Client: My target is the response regulatory domain of Arabidopsis thaliana APRR5: RVLLVEADDSTRQIIAALLRKCSYRVAAVPDGLKAWEMLKGKPESVDLILTEVDLPSISGYALLTLIMEHDICKNIPVIMMSTQDSVNTVYKCMLKGAADYLVKPLRRNELRNLWQHVW

The starting binder is this nanobody: QVQLVESGGGLVQPGGSLRLSCAASGFTSRISSFQFLGWFRQAPGQGLEAVAAITVPSGRTYYADSVKGRFTISRDNSKNTLYLQMNSLRAEDTAVYYCAAIGRGDPIDGDPTSYWGQGTLVTVSS

Predicted structure:
């Protein structure tokens, strides 16, 4: 099951649809606080997290930090996505424990291959 | 221990080209197993600047705005080597260039380990 965290309604719906076409079960939320609340409630129900870096309320980087500091959640792979292609942002995310970083718009093959991080 | 060794630096005229290499060695040093491979540089009197990166397994490449269109990061897993092709070099590209890698973090500590080379000097001057 993939937890998708994306604030833009259109982008969230498109990515969720593409993930479902790749046979992923998807839970989609619009902000990092809702994502964190879902994770705390049922951390075992999520196999992979795909989150935007720029989120309202708490940022995707802050969400990544919370996840990596949590004993149970830190084992869930977190993939960051953004329209930003800053090398410094990528470096910071990867150093904090992100499993990968993808630049929007996401390609279908990239979404199909997300299972490599779970495997 | 992972070792990263840069080579290929030198003196080149503006508009010229160089290709930097970063050879990885050590017990668990397959570049295909790192989550991040990148090039950073430090010009005299300046801080460290991120230049280019590849994330694994997506293979996505990233470039600083100052080098987009001129530099190309690549890797050859069979040679366990990361490359930076630098074209259309300018005087402001003068710096010590470092390669860096991020490995998988320790599950107990949670923080990934970063590895850095010693650097190779690139000088762009008339």
């Amino acid at each position: 099951r993939v937890l998708l965290v994306e604030a833009d309604d259109s982008t969230r719906q498109i990515i969720a649809a593409l993930l479902r076409k790749c046979s992923y079960r998807v839970a989609a939320v619009p902000d990092g606080l809702k994502a964190w609340e879902m994770l705390k409630g049922k951390p075992e129900s999520v196999d992979l997290i795909l989150t935007e870096v720029d989120l309202p309320s708490i940022s995707g980087y802050a969400l990544l930090t919370l996840i990596m500091e949590h004993d149970i959640c830190k084992n869930i792979p977190v993939i960051m996505m953004s329209t930003q292609d800053s090398v410094n942002t990528v470096y910071k995310c990867m150093l904090k424990g992100a499993a990968d970083y993808l630049v929007k718009p996401l390609r279908r093959n990239e979404l199909r291959n997300l299972w490599q991080h779970v495997w | 221990q992972v070792q990263l060794v840069e080579s290929g630096g030198g003196l080149v005229q503006p508009g010229g080209s160089l290709r930097l290499s970063c050879a990885a060695s050590g017990f668990t040093s397959r570049i295909s197993s790192f989550q991040f491979l990148g090039w950073f540089r430090q010009a005299p009197g300046q801080g460290l600047e991120a230049v280019a990166a590849i994330t694994v397994p997506s293979g996505r490449t990233y470039y600083a705005d100052s080098v987009k269109g001129r530099f190309t990061i690549s890797r050859d897993n069979s040679k366990n080597t990361l490359y930076l092709q630098m074209n259309s070099l300018r005087a402001e590209d003068t710096a010590v260039y470092y390669c860096a890698a991020i490995g998988r973090g320790d599950p107990i500590d949670g923080d990934p380990t970063s590895y850095w080379g010693q650097g190779t000097l690139v000088t762009v001057s008339s």

Where do they meet?

Consultant: At a target helix carrying Val87, Val90, Tyr91, Met94 and Leu95, the following loop, and the strand from Asp100 to Val103. Numbering is sequential along each chain, not by an antibody scheme. All structures and outcomes here are computed, and none is measured.

Client: The first trial changes the binder's alanine 53 to methionine, arginine 60 to valine and proline 112 to asparagine. Ala53 grazes target Val87, Arg60 bonds to target Glu110 and the Val103 backbone, and Pro112 rests against target Leu95 and Gly97. Does this enhance binding?

Consultant: No, predicted binding falls sharply. No reliable arrangement of the complex emerges, so contacts cannot show which mutation is responsible.

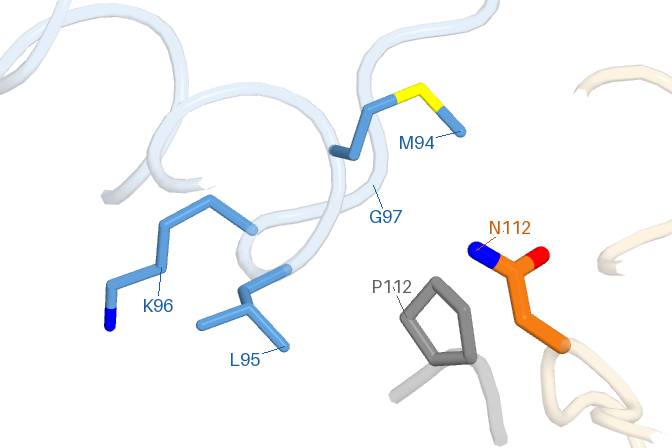
Proline 112 to asparagine, with the old side chain gray, the new one orange, and target residues including Leu95 and Gly97 blue. Here and below, any dashes link polar atoms that lie close in one sampled model; the text follows the consensus of the predictions, so the two can differ.

Client: Could you check whether glutamine 35 to aspartate with phenylalanine 36 to arginine makes a stronger partner? Gln35 skims target Met94, Ala98 and Ala99, while Phe36 covers target Val90, Tyr91 and Met94.

Consultant: A far weaker one is predicted, with no dependable placement. Putting charges against this largely hydrophobic patch is probably costly.

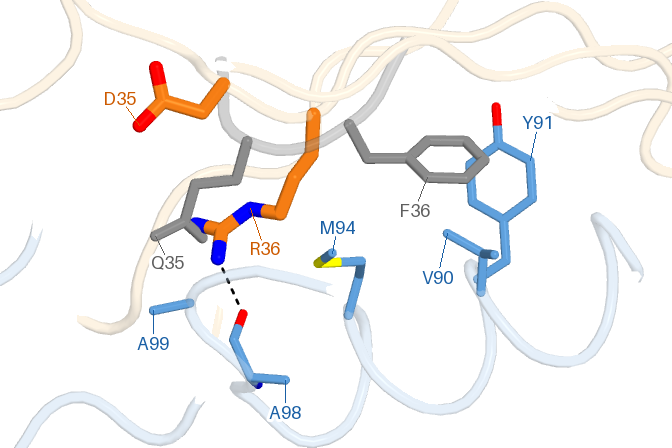
Glutamine 35 to aspartate and phenylalanine 36 to arginine, near target Tyr91, Met94 and Ala99.

Client: Up, down or flat after tyrosine 62 to threonine and isoleucine 102 to methionine? Tyr62 contacts target Asp85, Val90, Tyr101 and Val103; Ile102 meets target Tyr91, Met94 and Leu95.

Consultant: Far down, in the prediction, and the pose is uncertain. Threonine may be too small to replace a ring spanning helix and strand, though the methionine could contribute.

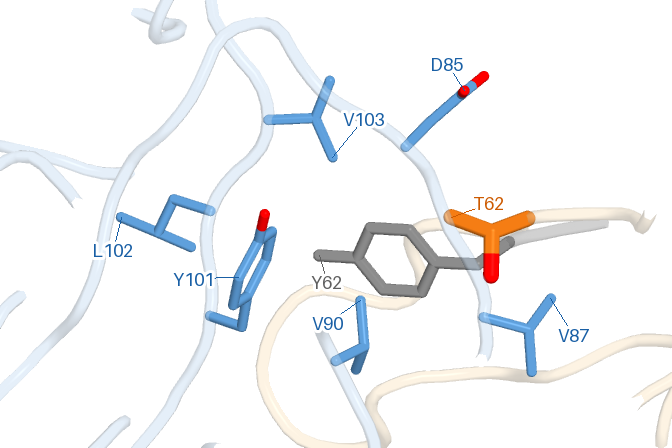
Tyrosine 62 to threonine, among target Val90, Tyr101 and Val103.

Client: Is phenylalanine 36 to serine with arginine 60 to glutamine harmful or helpful? That replaces the ring on the target helix and the salt bridge to target Glu110.

Consultant: Neither; it is predicted to be roughly neutral. Ser36 keeps only target Met94, while Gln60 hydrogen-bonds to target Glu110 and the Val103 backbone. Binder Ala50, Ala52 and Ala53 gain contact with target Tyr91, which may compensate.

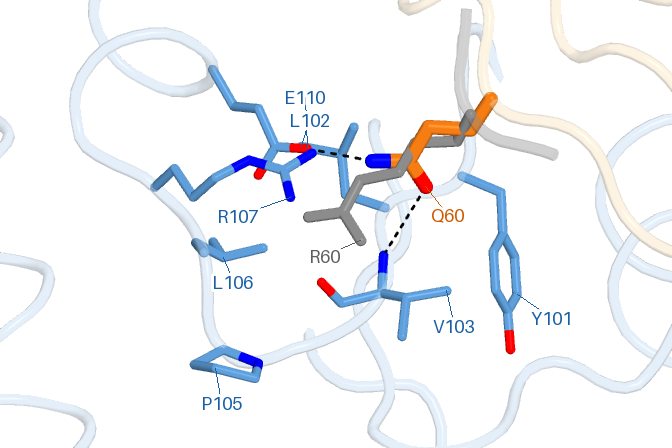
Arginine 60 to glutamine, beside target Leu102, Val103 and Glu110.

Client: Does phenylalanine 36 to leucine with proline 112 to valine enhance binding? Both original residues lean on the target helix, around Met94 and Leu95 respectively.

Consultant: Yes, predicted binding improves, and this becomes the reference, the design that further mutations build on. Leu36 touches target Tyr91 and Met94, and Val112 target Leu95. Target Tyr91 gains a hydrogen bond to the binder's Trp39 backbone, though a few contacts elsewhere lapse. The helix may seat better, but neither mutation can claim sole credit.

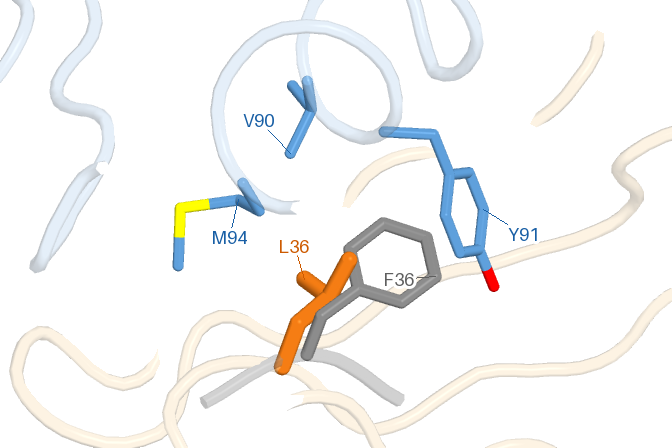
Phenylalanine 36 to leucine, against target Val90, Tyr91 and Met94.

Client: Would threonine 55 to asparagine with arginine 60 to tyrosine make a stronger partner than the reference? Thr55 now only brushes the target around Met94 and Asp100; Arg60 pairs with target Glu110.

Consultant: No, a weaker one is expected. Asn55 and Tyr60 hydrogen-bond to target Asp100 and Glu110 respectively, but target Tyr91 loses binder Trp39 and Ala50. The new bonds may come at the expense of overall fit.

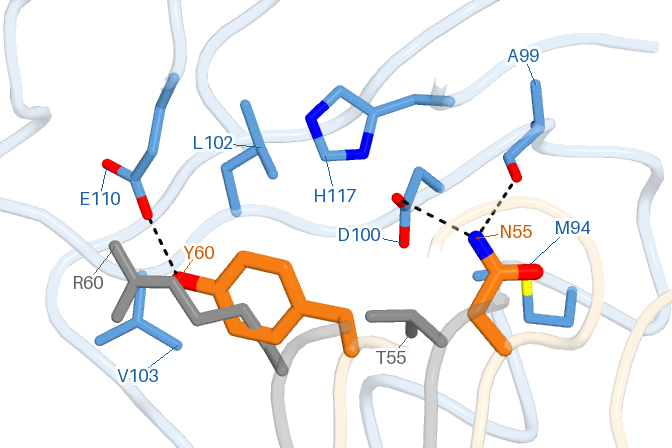
Threonine 55 to asparagine and arginine 60 to tyrosine, near target Asp100, Leu102 and Glu110.

Client: Up, down or flat after glutamine 35 to histidine and serine 114 to aspartate? Gln35 lies against target Met94 and Ala99, and Ser114 just reaches target Leu95.

Consultant: Flat, as modelled. His35 shifts to target Trp119, and Asp114 hydrogen-bonds to target Tyr91, which loses its bonds to the binder backbone. That looks like an even trade.

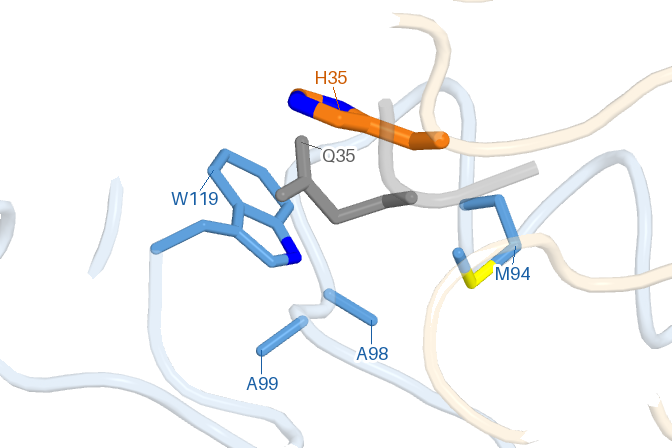
Glutamine 35 to histidine, with target Met94, Ala99 and Trp119.

Client: Is threonine 55 to aspartate with arginine 60 to isoleucine harmful or helpful? Thr55 sits loosely by target Asp100, and Arg60 holds target Val103 and Glu110.

Consultant: Very harmful, by prediction, with no trustworthy pose. Repulsion between binder Asp55 and target Asp100 is plausible, though the isoleucine may also fit poorly.

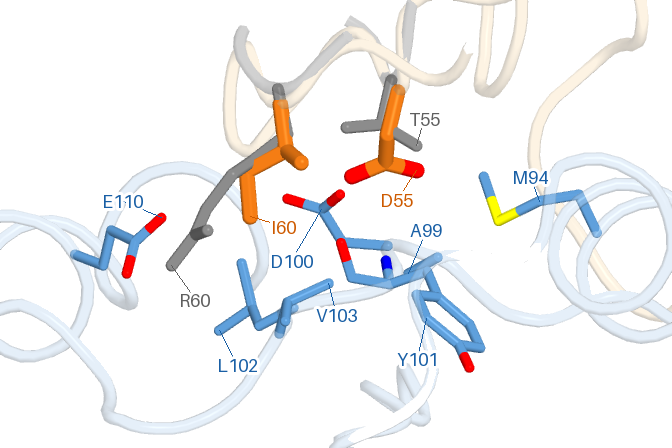
Threonine 55 to aspartate and arginine 60 to isoleucine, laid onto the reference pose near target Asp100, Val103 and Glu110.

Client: Does binding improve with glutamine 35 to valine, leucine 36 to aspartate and valine 112 to tyrosine? Together, the old residues cover target Tyr91, Met94, Leu95 and Ala99.

Consultant: No, computed binding drops steeply. Val35 and Asp36 retain only target Met94, and Tyr112 trades target Leu95 for Gly97. Lost hydrophobic packing and a charge beside the helix are likely causes.

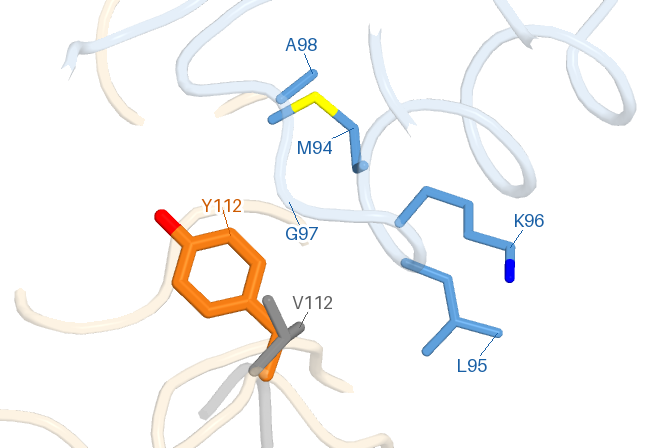
Valine 112 to tyrosine, near target Leu95 and Gly97.

Client: Do leucine 36 to phenylalanine and aspartate 109 to glycine give a stronger partner? Leu36 contacts target Tyr91 and Met94; Asp109 hardly reaches target Lys74.

Consultant: No, an equivalent one is predicted. Phe36 adds target Val90 and Gly109 stays peripheral, while target Tyr91 exchanges its bonds to the binder backbone for contact with binder Trp116. Either hydrophobic residue seems acceptable at position 36; the reference keeps leucine.

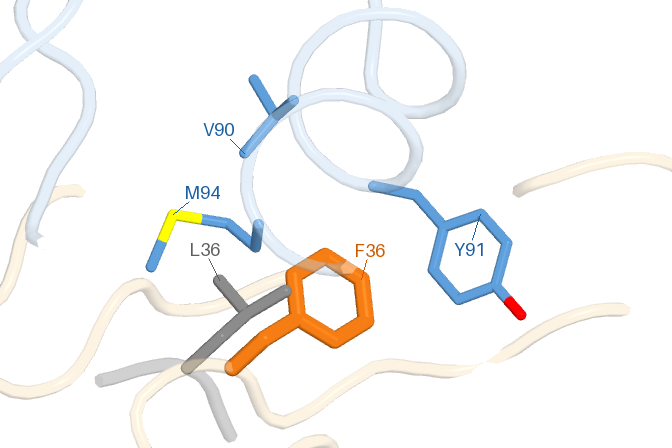
Leucine 36 to phenylalanine, against target Val90, Tyr91 and Met94.

Client: Up, down or flat after glycine 38 to arginine and tyrosine 62 to aspartate? Gly38 grazes target Tyr91, and Tyr62 nestles among target Asp85, Val87, Val90, Tyr101 and Val103.

Consultant: Far down, according to the prediction, with no settled placement. Arginine may crowd target Tyr91, and aspartate would put a negative charge near target Asp85 and its hydrophobic neighbors.

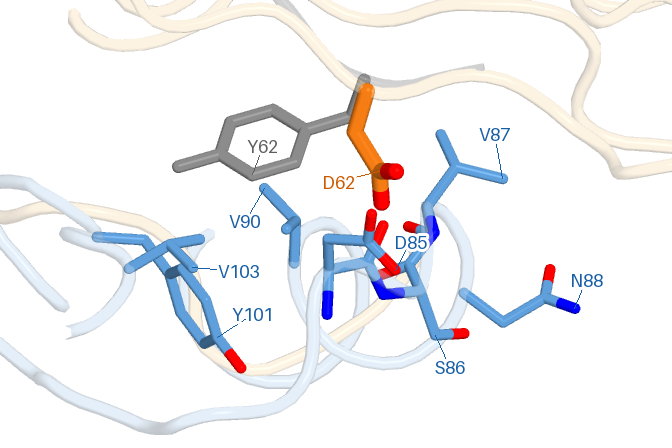
Tyrosine 62 to aspartate, laid onto the reference pose near target Asp85, Val90 and Tyr101.

Client: Is tyrosine 62 to phenylalanine with isoleucine 102 to alanine harmful or helpful? Tyr62 also hydrogen-bonds to the target's Tyr101 backbone, and Ile102 touches target Tyr91 and Leu95.

Consultant: Neither, as computed. Phe62 loses the bond but keeps the packing, suggesting that the ring matters more than the hydroxyl. Ala102 keeps only a faint contact with target Leu95, apparently at little cost.

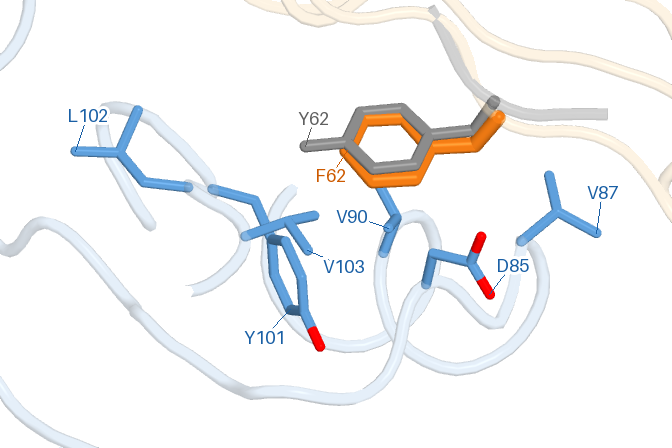
Tyrosine 62 to phenylalanine, among target Val87, Val90, Tyr101 and Val103.

Client: Do proline 57 to tyrosine, arginine 60 to asparagine and arginine 104 to tyrosine enhance binding? On the target, Pro57 meets Asp100 and His117, Arg60 meets Val103 and Glu110, and Arg104 bonds to the Lys74 backbone.

Consultant: No, predicted binding is about the same. Tyr57 keeps target His117, Tyr104 bonds to the target's Gly97 backbone, and Asn60 makes only glancing contacts. The salt bridge from position 60 appears dispensable.

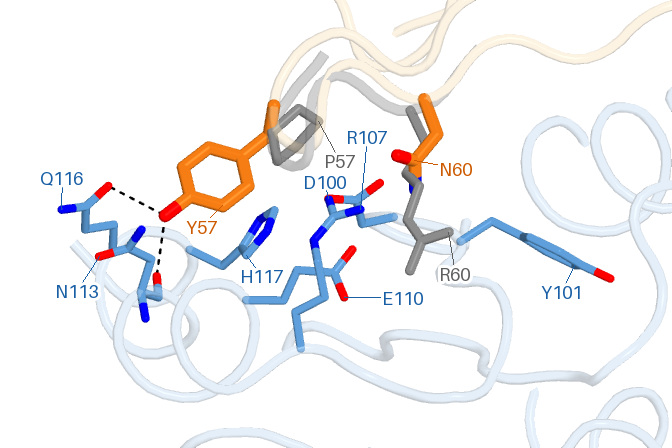
Proline 57 to tyrosine and arginine 60 to asparagine, near target Asp100, Glu110 and His117.

Client: Could you check whether glutamine 35 to asparagine with glycine 105 to asparagine makes a stronger partner? Gln35 touches target Met94 and Ala99; Gly105 has no lasting contact.

Consultant: Yes, a stronger one is predicted, and it becomes the reference. Asn35 hydrogen-bonds to the target's Ala99 backbone, while Asn105 stays free. The shorter amide may suit that backbone better, although this trial does not isolate it.

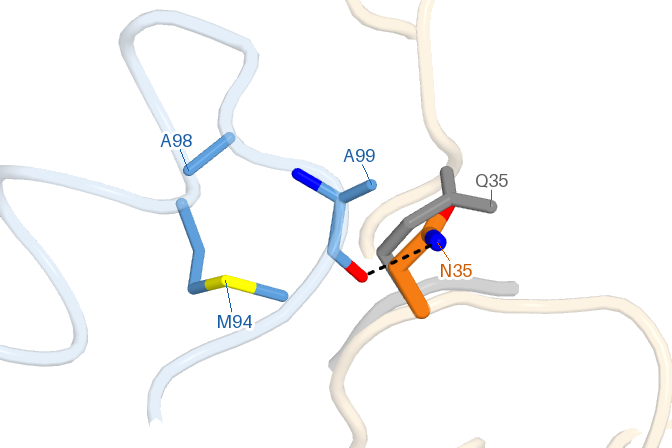
Glutamine 35 to asparagine, beside target Met94, Ala98 and Ala99.

Client: Up, down or flat after arginine 60 to methionine and isoleucine 102 to leucine? Arg60 still bonds to target Val103 and Glu110, and Ile102 rests on target Tyr91 and Leu95.

Consultant: Down, as modelled. Met60 merely touches target Val103, and Leu102 keeps the same partners. Binder Asn35 and Trp39 lose their hydrogen bonds to the target, so a subtle shift in seating may be responsible.

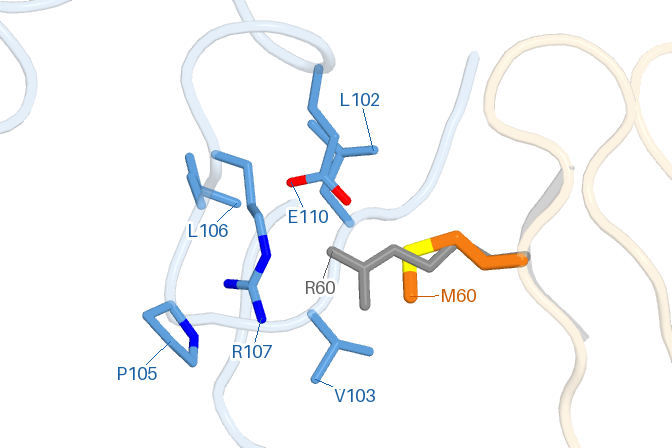
Arginine 60 to methionine, near target Val103, Arg107 and Glu110.

Client: Are arginine 60 to glycine, glycine 103 to arginine and asparagine 105 to aspartate harmful or helpful together? Arg60 pairs with target Glu110 but lies near target Arg107; the other two make no regular contact.

Consultant: Helpful, by prediction, so this becomes the reference. None of the new residues consistently touches the target, though binder Ile102 regains target Met94. Relief of repulsion from target Arg107 is possible, but other trials remove that charge without benefit, so the contacts leave this gain largely unexplained.

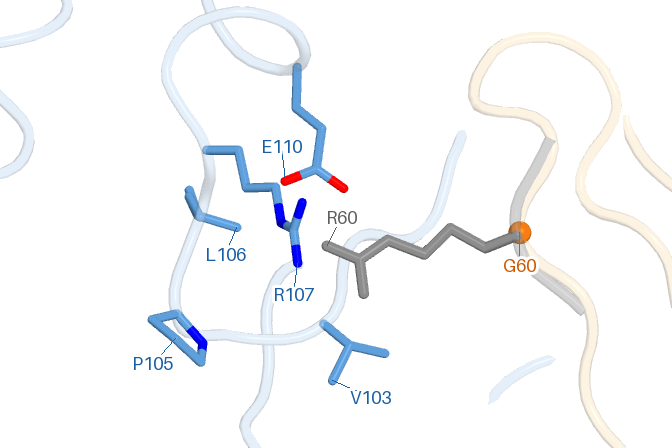
Arginine 60 to glycine, near target Val103, Arg107 and Glu110.

Client: Which design ranks best overall?

Consultant: That latest reference: QVQLVESGGGLVQPGGSLRLSCAASGFTSRISSFNLLGWFRQAPGQGLEAVAAITVPSGGTYYADSVKGRFTISRDNSKNTLYLQMNSLRAEDTAVYYCAAIRRDDPIDGDVTSYWGQGTLVTVSS

It differs from the start at Asn35, Leu36, Gly60, Arg103, Asp105 and Val112. Its predicted binding is far better, with moderate confidence in the modelled interface.

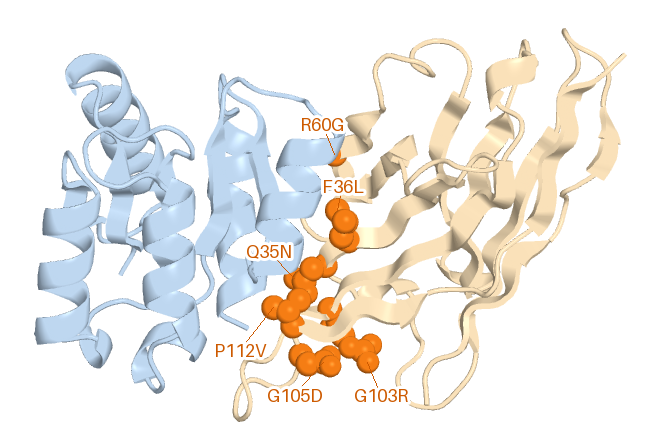
The whole final complex, with the target pale blue, the binder pale orange, and side chains that differ from the start as orange spheres.

Client: So what does this target want from a binder?

Consultant: The predictions favor hydrophobic cover for target Tyr91, Met94 and Leu95, supplied here by binder Leu36, Phe40, Ile102 and Val112. Small binder residues, Ala50, Ala52 and Ala53, surround target Tyr91, which hydrogen-bonds to the binder backbone. They also favor an aromatic ring at binder position 62, spanning helix and strand.

Around that core, the favored contacts are polar: binder Asn35 and Arg104 to target loop backbone, Ser58 to target Asp100, and Lys68 to target Asp85. Binder position 60 needs no salt bridge, and glycine appears there in the best design.

The predictions disfavor variants with a charge at binder position 36, aspartate at 55, arginine at 38, no ring at 62, asparagine or tyrosine at 112, or a hydrophobic or aromatic side chain at 60. Each of those arrives alongside other mutations, so treat them as cautions rather than separate rules.